Substitutions in a nanobody against 5-formyltetrahydrofolate cyclo-ligase

The target was 5-formyltetrahydrofolate cyclo-ligase from Sutterellaceae.

Target sequence: MFEKTFFRKECLKRRKRLDLKAQTKAIAAHIEYFFEQHPFEIVGFYVPIHNEIDLQPVLMKLKEKQAIKTLALPKISKGQMRYGVWVPGQDLVKDDAQVPAPRIITEVKPRCLLIPCLAIDGQGYRLGYGGGWYDRYLSQIDIELTIGVLSEDFVFGRFSHEPHDRPLSGWVCENGFTWVKPPRQ

Starting nanobody: EVQLQASGGGFVQPGGSLRLSCAASGATSSNGVMGWFRQAPGKEREFVSAISTDDSGDHYYADSVKGRFTISRDNSKNTVYLQMNSLRAEDTATYYCAWGDFGEKVAEFKYWGQGTQVTVSS

A model of the two together, with the target as the first chain:
């Protein structure tokens, strides 16, 4: 198996060099179709950094269509990650992990999370930036549906994971959704 | 298929230097990574260093060798070198070179050379 430090750096380098406009358009279309068929009250998403897939336009559209009632962003503060309501146009500030987040959060507990991935394997284990924030969050809270978001270029057969890591329900790439643990009904 | 030939091992006193070479042949690509690993008797194989096969030449080191070892490639991109300076007794191991390709969607070094022995002894 690839050593994790260099694997993260290689995946990040390769993603930063890609033009992901076509992939973003395709992923957005898959997400729009999915949530039209599977509405959720509260969906957690992310502010894209380091050339992550930008889902804000399609998620705003889904909110306007009432397929999603509330969008939420994670905030890392004082060793904890929590989700807070996102209000379009609000000022964002860097959290303790240097990721834009609401300055003051109204905490919510999303039942569905859209999670950025550097890579994902066929068992649903995510490669992140190494901070372990999503794995810790998922170990403490049972989330109905967790969906990795990335280009198919970073979907791998298998890579190493720690015993405490939590697999995602599946992922979405430009080719559509792949489920490890399918959504309920 | 990729074939790898490692060479340059030997006996050296503590504080000495050696330079290992790994020549790659076959279906190599610019979408890969070449790495060095080592295995001492009774221990698991451990990562030493890696270098990207693309034009960036990005390189990586295990903490135990950082500052002492330098990985590099020749202009043909088919040979990788490991310059080992300030060698210590704990660097004694069989050193293996390996090749992995991101295009195969397997997060592992699939192709391995035969080892070359490095012995650091007073």

All structures and binding effects described here were predicted by computation, and none was measured.

The first mutant changed the nanobody's Lys105 to Asn and Ala107 to Ile, both in CDR3, and predicted affinity fell sharply. Lys105 had formed a salt bridge with target Glu152, while Ala107 had nestled against target Phe2, Phe7 and Phe159. The mutant could not be placed reliably, so lost charge and crowding were only plausible explanations.

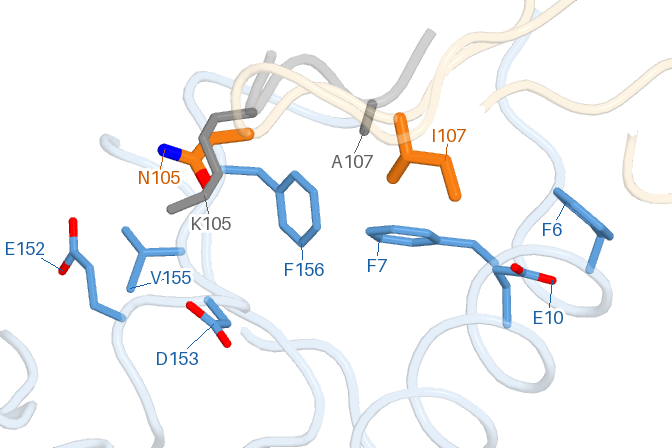
Ala107 to Ile and Lys105 to Asn, with old side chains gray, new ones orange, and target residues, including Phe7, Glu152 and Phe156, blue. Here and below, any dashes link polar atoms that lie close in one sampled model; some don't hold up in repeat predictions, and the text doesn't count them.

Changing Asn31 to Thr in CDR1 and Phe109 to Ile in CDR3 was predicted to impair binding severely. Asn31 had hydrogen-bonded to target Arg14, and Phe109 had rested on target Phe2. Side chains that branch near the backbone may have reproduced those contacts poorly, but no dependable complex emerged to show it.

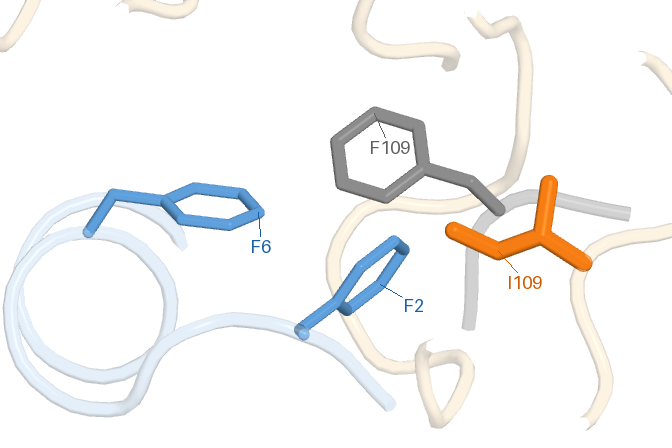
Phe109 to Ile, beside target Phe2 and Phe6.

With Lys105 to Tyr and Glu108 to Trp in CDR3, the modelled interaction became much weaker. Tyrosine removed the positive charge beside target Glu152 and Asp153, and tryptophan added bulk where Glu108 had met target Met1. The binding mode was uncertain, and either substitution could have been responsible.

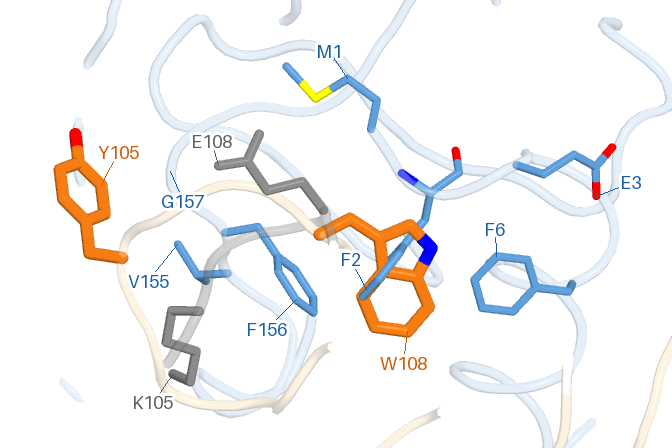
Lys105 to Tyr and Glu108 to Trp, with target Met1, Phe2, Phe156 and Gly157.

Asp58 to Trp in CDR2, paired with Lys105 to His, was computed to be highly unfavorable. The original residues had formed salt bridges with target Lys13 and Glu152, respectively. Neither tryptophan nor a mostly neutral histidine would be expected to preserve these, although the mutant gave no trustworthy structure to inspect.

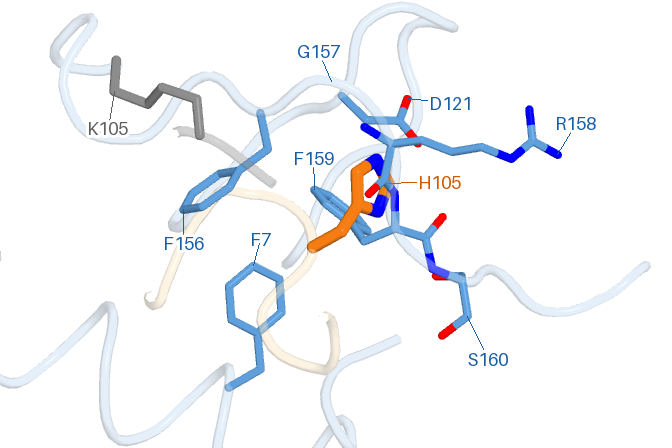
Lys105 to His, near target Phe156, Gly157 and Arg158.

The next mutant combined Val33 to Ile in CDR1 with Phe102 to Leu and Ala107 to Leu in CDR3, and predicted affinity dropped steeply. Val33 had touched target Phe6, and Phe102 had lain among target Phe2, Phe7, Glu10, Arg14 and Phe156. All the replacements were hydrophobic, suggesting a problem of shape, but without a settled orientation it could not be located.

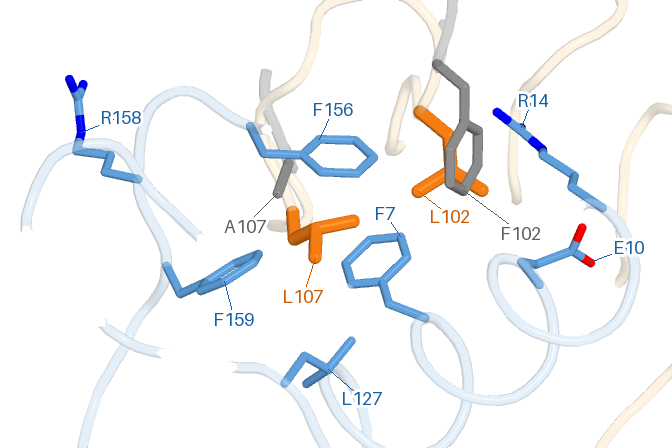
Ala107 to Leu and Phe102 to Leu, with target Phe7, Phe156 and Phe159.

Gly32 to Tyr in CDR1 and Phe102 to Asp greatly weakened the modelled interaction. Gly32 had only grazed target Arg14 and may have had little room for a ring. Aspartate would bring a negative charge among the target's phenylalanines and near its Glu10. Both were inferences from the starting complex, since the mutant's placement was unreliable.

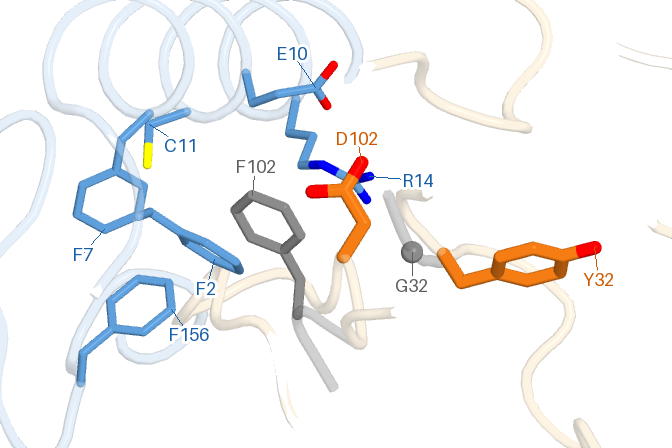
Phe102 to Asp and Gly32 to Tyr, with target Phe7, Glu10, Arg14 and Phe156.

Asn31 to Trp together with Asp58 to Glu was predicted to improve binding. In place of asparagine's hydrogen bond to target Arg14, the indole lay against target Cys11, Arg14, Phe154 and Phe156, a largely nonpolar patch suited to a broad ring. Glu58 leaned on target Lys13, giving up aspartate's salt bridge but also its closeness to the like-charged target Glu10. Added burial, reduced repulsion or both may have helped. This became the best design so far.

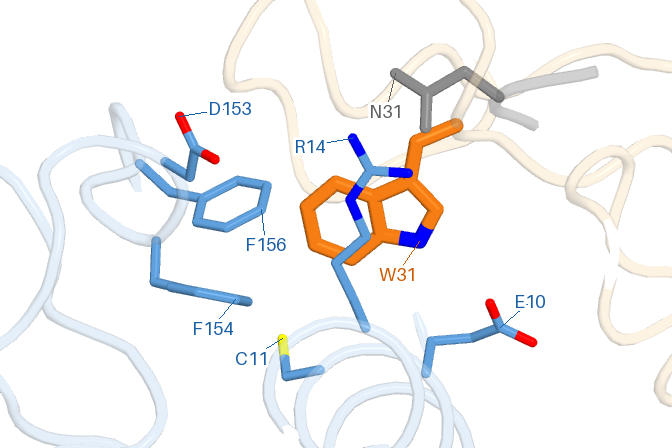
Asn31 to Trp, with target Cys11, Arg14, Phe154 and Phe156.

On that background, Ser56 to Arg in CDR2, Ala107 to Leu and Glu108 to Asp lowered predicted affinity. Ser56 had hydrogen-bonded to target Lys13, whereas arginine lay against target Arg17, positive charge beside positive charge. Leu107 reached target Phe7, Cys11, Phe156 and Phe159, and position 108 stayed peripheral. Repulsion may have outweighed the extra packing, and the substitutions were dropped.

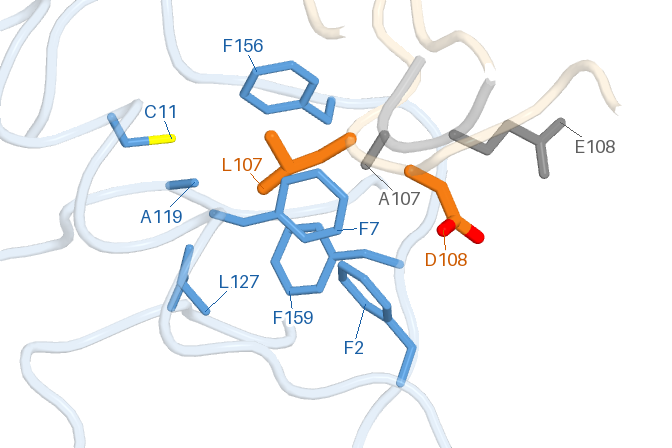
Ala107 to Leu and Glu108 to Asp, with target Phe7, Cys11, Phe156 and Phe159.

Gly100 to Leu and Val106 to Ser, both in CDR3, made the modelled interaction much stronger. The contacts did not explain it. Gly100 had skimmed target Phe2 and Leu100 had no consistent partner, while position 106 only brushed the target before and after. Ala107 even lost its backbone hydrogen bond to target Phe2. An effect on the loop's own conformation was possible. Both substitutions were carried forward.

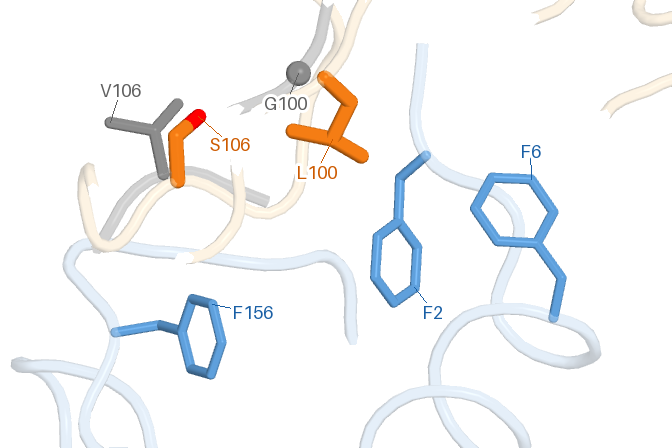
Val106 to Ser and Gly100 to Leu, with target Phe2, Phe6 and Phe156.

Next came Asp54 to Trp in CDR2, Phe102 to Leu and Ala107 to Thr, and predicted affinity rose. Asp54 had formed salt bridges with target Lys13 and Arg17 but sat close to target Glu10. Tryptophan instead hydrogen-bonded to that glutamate and lay along target Lys13, Arg14 and Arg17, whose long side chains offer a ring plenty of surface.

Leu102 preserved the contacts with target Phe7, Glu10 and Phe156. Thr107 fitted against target Phe7 and Phe156 and recovered the backbone hydrogen bond to target Phe2. No single substitution could be credited, and all three entered the best design so far.

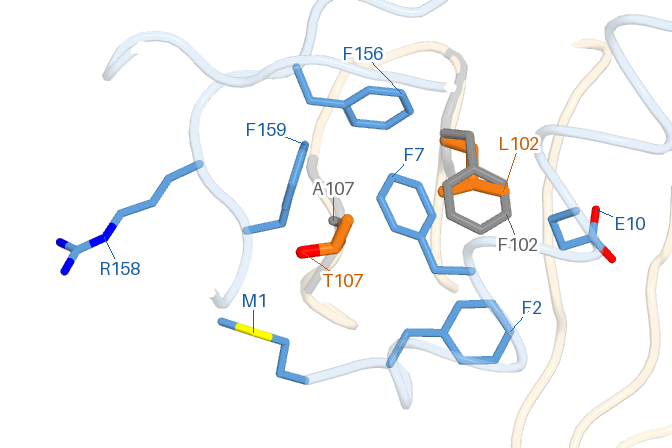
Ala107 to Thr and Phe102 to Leu, with target Phe2, Phe7, Glu10 and Phe156.

Trp54 to Pro with Asp55 to Glu, neighbors in CDR2, left predicted affinity essentially unchanged. Proline kept none of the indole's contacts, but Glu55 formed a salt bridge with target Arg14, replacing those of Asp55 with target Lys13 and Arg17, and the nanobody's Ser56 gained hydrogen bonds to target Glu10 and Lys13. The rearranged polar contacts may have compensated for the ring. Neither substitution was kept.

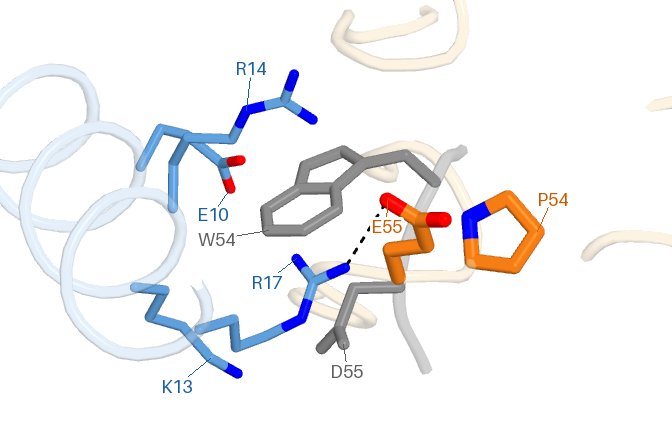
Asp55 to Glu and Trp54 to Pro, with target Glu10, Lys13, Arg14 and Arg17.

Ser30 to Asn in CDR1, Asp55 to Glu and Leu102 to Val were together computed to be strongly unfavorable. Asn30 lost serine's hydrogen bonding to target Arg14, and Glu55 paired with target Arg17 but not Lys13. The shorter Val102 exchanged target Glu10 for Phe6. Because Glu55 had also appeared in the preceding neutral mutant, positions 30 and 102 were the likelier causes.

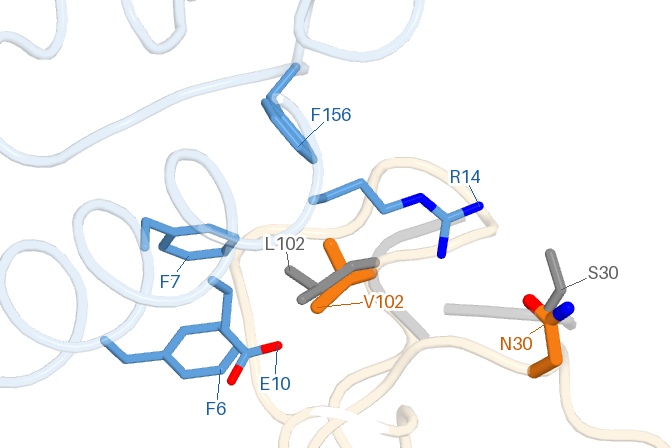
Leu102 to Val and Ser30 to Asn, with target Phe6, Phe7, Glu10 and Arg14.

After Glu58 to Tyr and Thr107 to Tyr, the modelled interaction was far weaker. Tyr58 stayed on target Lys13 and also reached Lys9. Tyr107 touched target Phe7 and Phe159, but lacked threonine's contact with target Phe156 and its backbone hydrogen bond. Its ring may have been too large there. Elsewhere, the nanobody's Ser30 lost its backbone hydrogen bond to target Arg14.

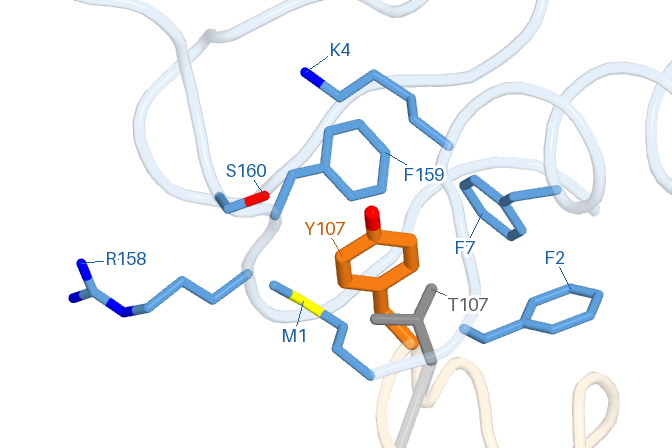
Thr107 to Tyr, with target Phe2, Phe7 and Phe159.

Trp31 to Tyr and Leu102 to Gln were predicted to impair binding greatly. Both original side chains had packed against target Phe156, and Trp31 had by then also hydrogen-bonded to target Glu10. A smaller ring and a polar amide probably covered this hydrophobic surface less well, though no convincing arrangement was found for the mutant.

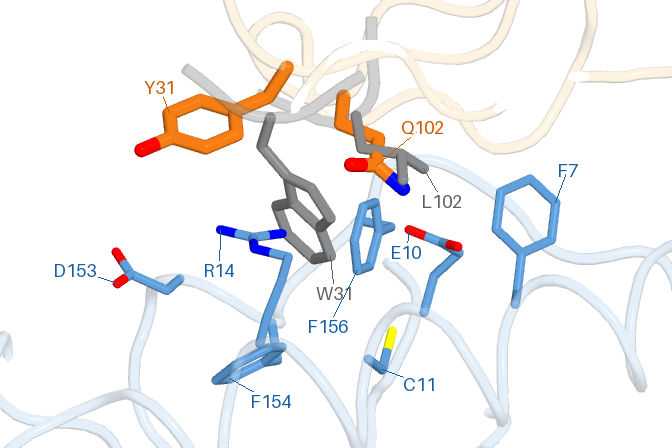
Trp31 to Tyr and Leu102 to Gln, with target Phe7, Glu10, Phe154 and Phe156.

Changing Trp31 to Asn and Trp54 to Asp restored two starting residues, and predicted affinity fell. Asn31 hydrogen-bonded to target Arg14 but gave up the packing on target Cys11, Phe154 and Phe156. Asp54 regained a salt bridge with target Lys13 along with its proximity to target Glu10. This supported the tryptophans as a pair, and the earlier tolerance of Pro54 hinted that Trp31 mattered more.

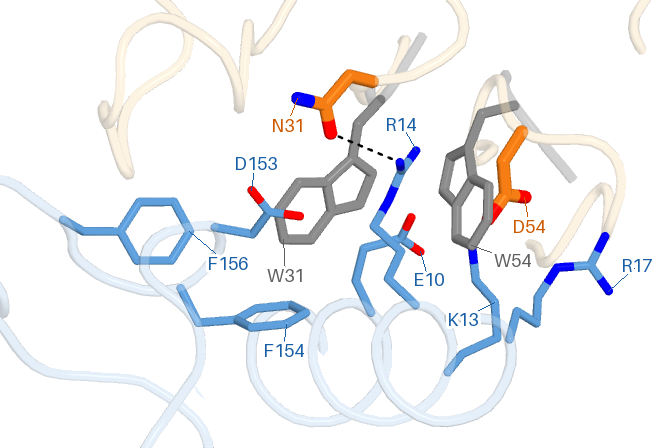
Trp54 to Asp and Trp31 to Asn, with target Glu10, Lys13, Arg14 and Phe154.

A mutant carrying Ser30 to Leu in CDR1 with Ala50 to Val and Asp55 to Ser in CDR2 was computed to be very unfavorable. Leu30 lost the hydrogen bonding to target Arg14, and Ser55 lost the salt bridges to target Lys13 and Arg17. Val50 gained packing on target Phe6, but framework Phe47 lost its own contact with that ring, so there was apparently little to offset the polar losses.

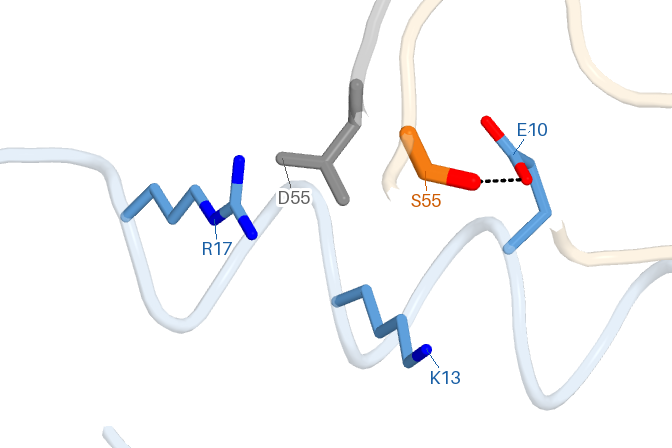
Asp55 to Ser, with target Glu10, Lys13 and Arg17.

Ser52 to Lys in CDR2 and Thr107 to Ile caused a large fall in predicted affinity. Ser52 had hydrogen-bonded to target Glu10. Lysine could complement that charge, but may have been too long or too near target Lys13, while isoleucine replaced threonine's hydroxyl with nonpolar bulk. The complex was too uncertain to separate these possibilities.

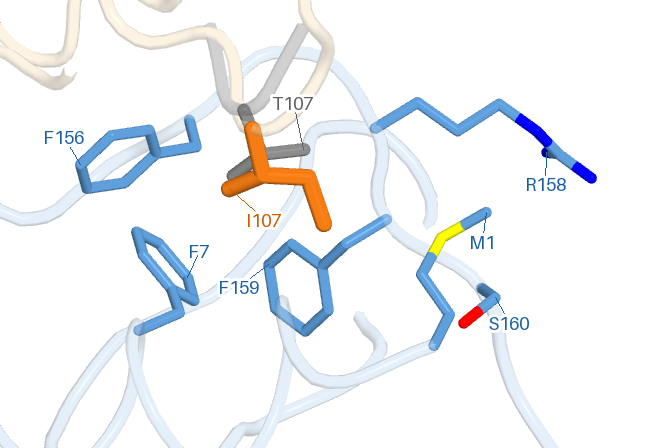
Thr107 to Ile, with target Phe7, Phe156 and Phe159.

The best design overall carried Asn31 to Trp, Asp54 to Trp, Asp58 to Glu, Gly100 to Leu, Phe102 to Leu, Val106 to Ser and Ala107 to Thr. Its interface was modelled with confidence, and its predicted binding was far stronger than that of the starting nanobody.

Final nanobody: EVQLQASGGGFVQPGGSLRLSCAASGATSSWGVMGWFRQAPGKEREFVSAISTWDSGEHYYADSVKGRFTISRDNSKNTVYLQMNSLRAEDTATYYCAWLDLGEKSTEFKYWGQGTQVTVSS

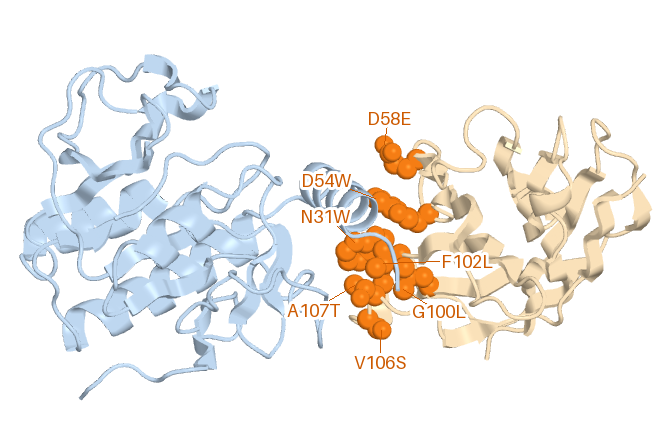
The whole final complex, with the target pale blue, the nanobody pale orange, and side chains that differ from the start as orange spheres.

The predictions favored a binder that covered the target's phenylalanines with well-fitted hydrophobic groups. Trp31 lay on target Phe154 and Phe156, Leu102 on target Phe7 and Phe156, and Val33, Phe109 and, in the final model, Leu100 on target Phe2. Framework Phe47 and Tyr60 covered target Phe6. Position 107 did best with a small residue, alanine or threonine. Leu100 with Ser106 gave the largest predicted gain, for reasons the contacts left open.

Along the target's charged helix, the predictions favored Ser30 hydrogen-bonding to target Arg14, Ser52 to target Glu10, and an acidic residue at 55 among the target's basic side chains. Trp54 and Glu58 both packed on target Lys13, although Pro54 with Glu55 served about equally well. Lys105 held the target loop from Glu152 to Gly157.

Mutants fared worse in the predictions when they replaced Lys105, put leucine, isoleucine or tyrosine at 107, used a polar residue or valine at 102, replaced Ser30, or added positive charge at 52 or 56. Each of these came with other substitutions, so they were patterns to avoid rather than isolated effects.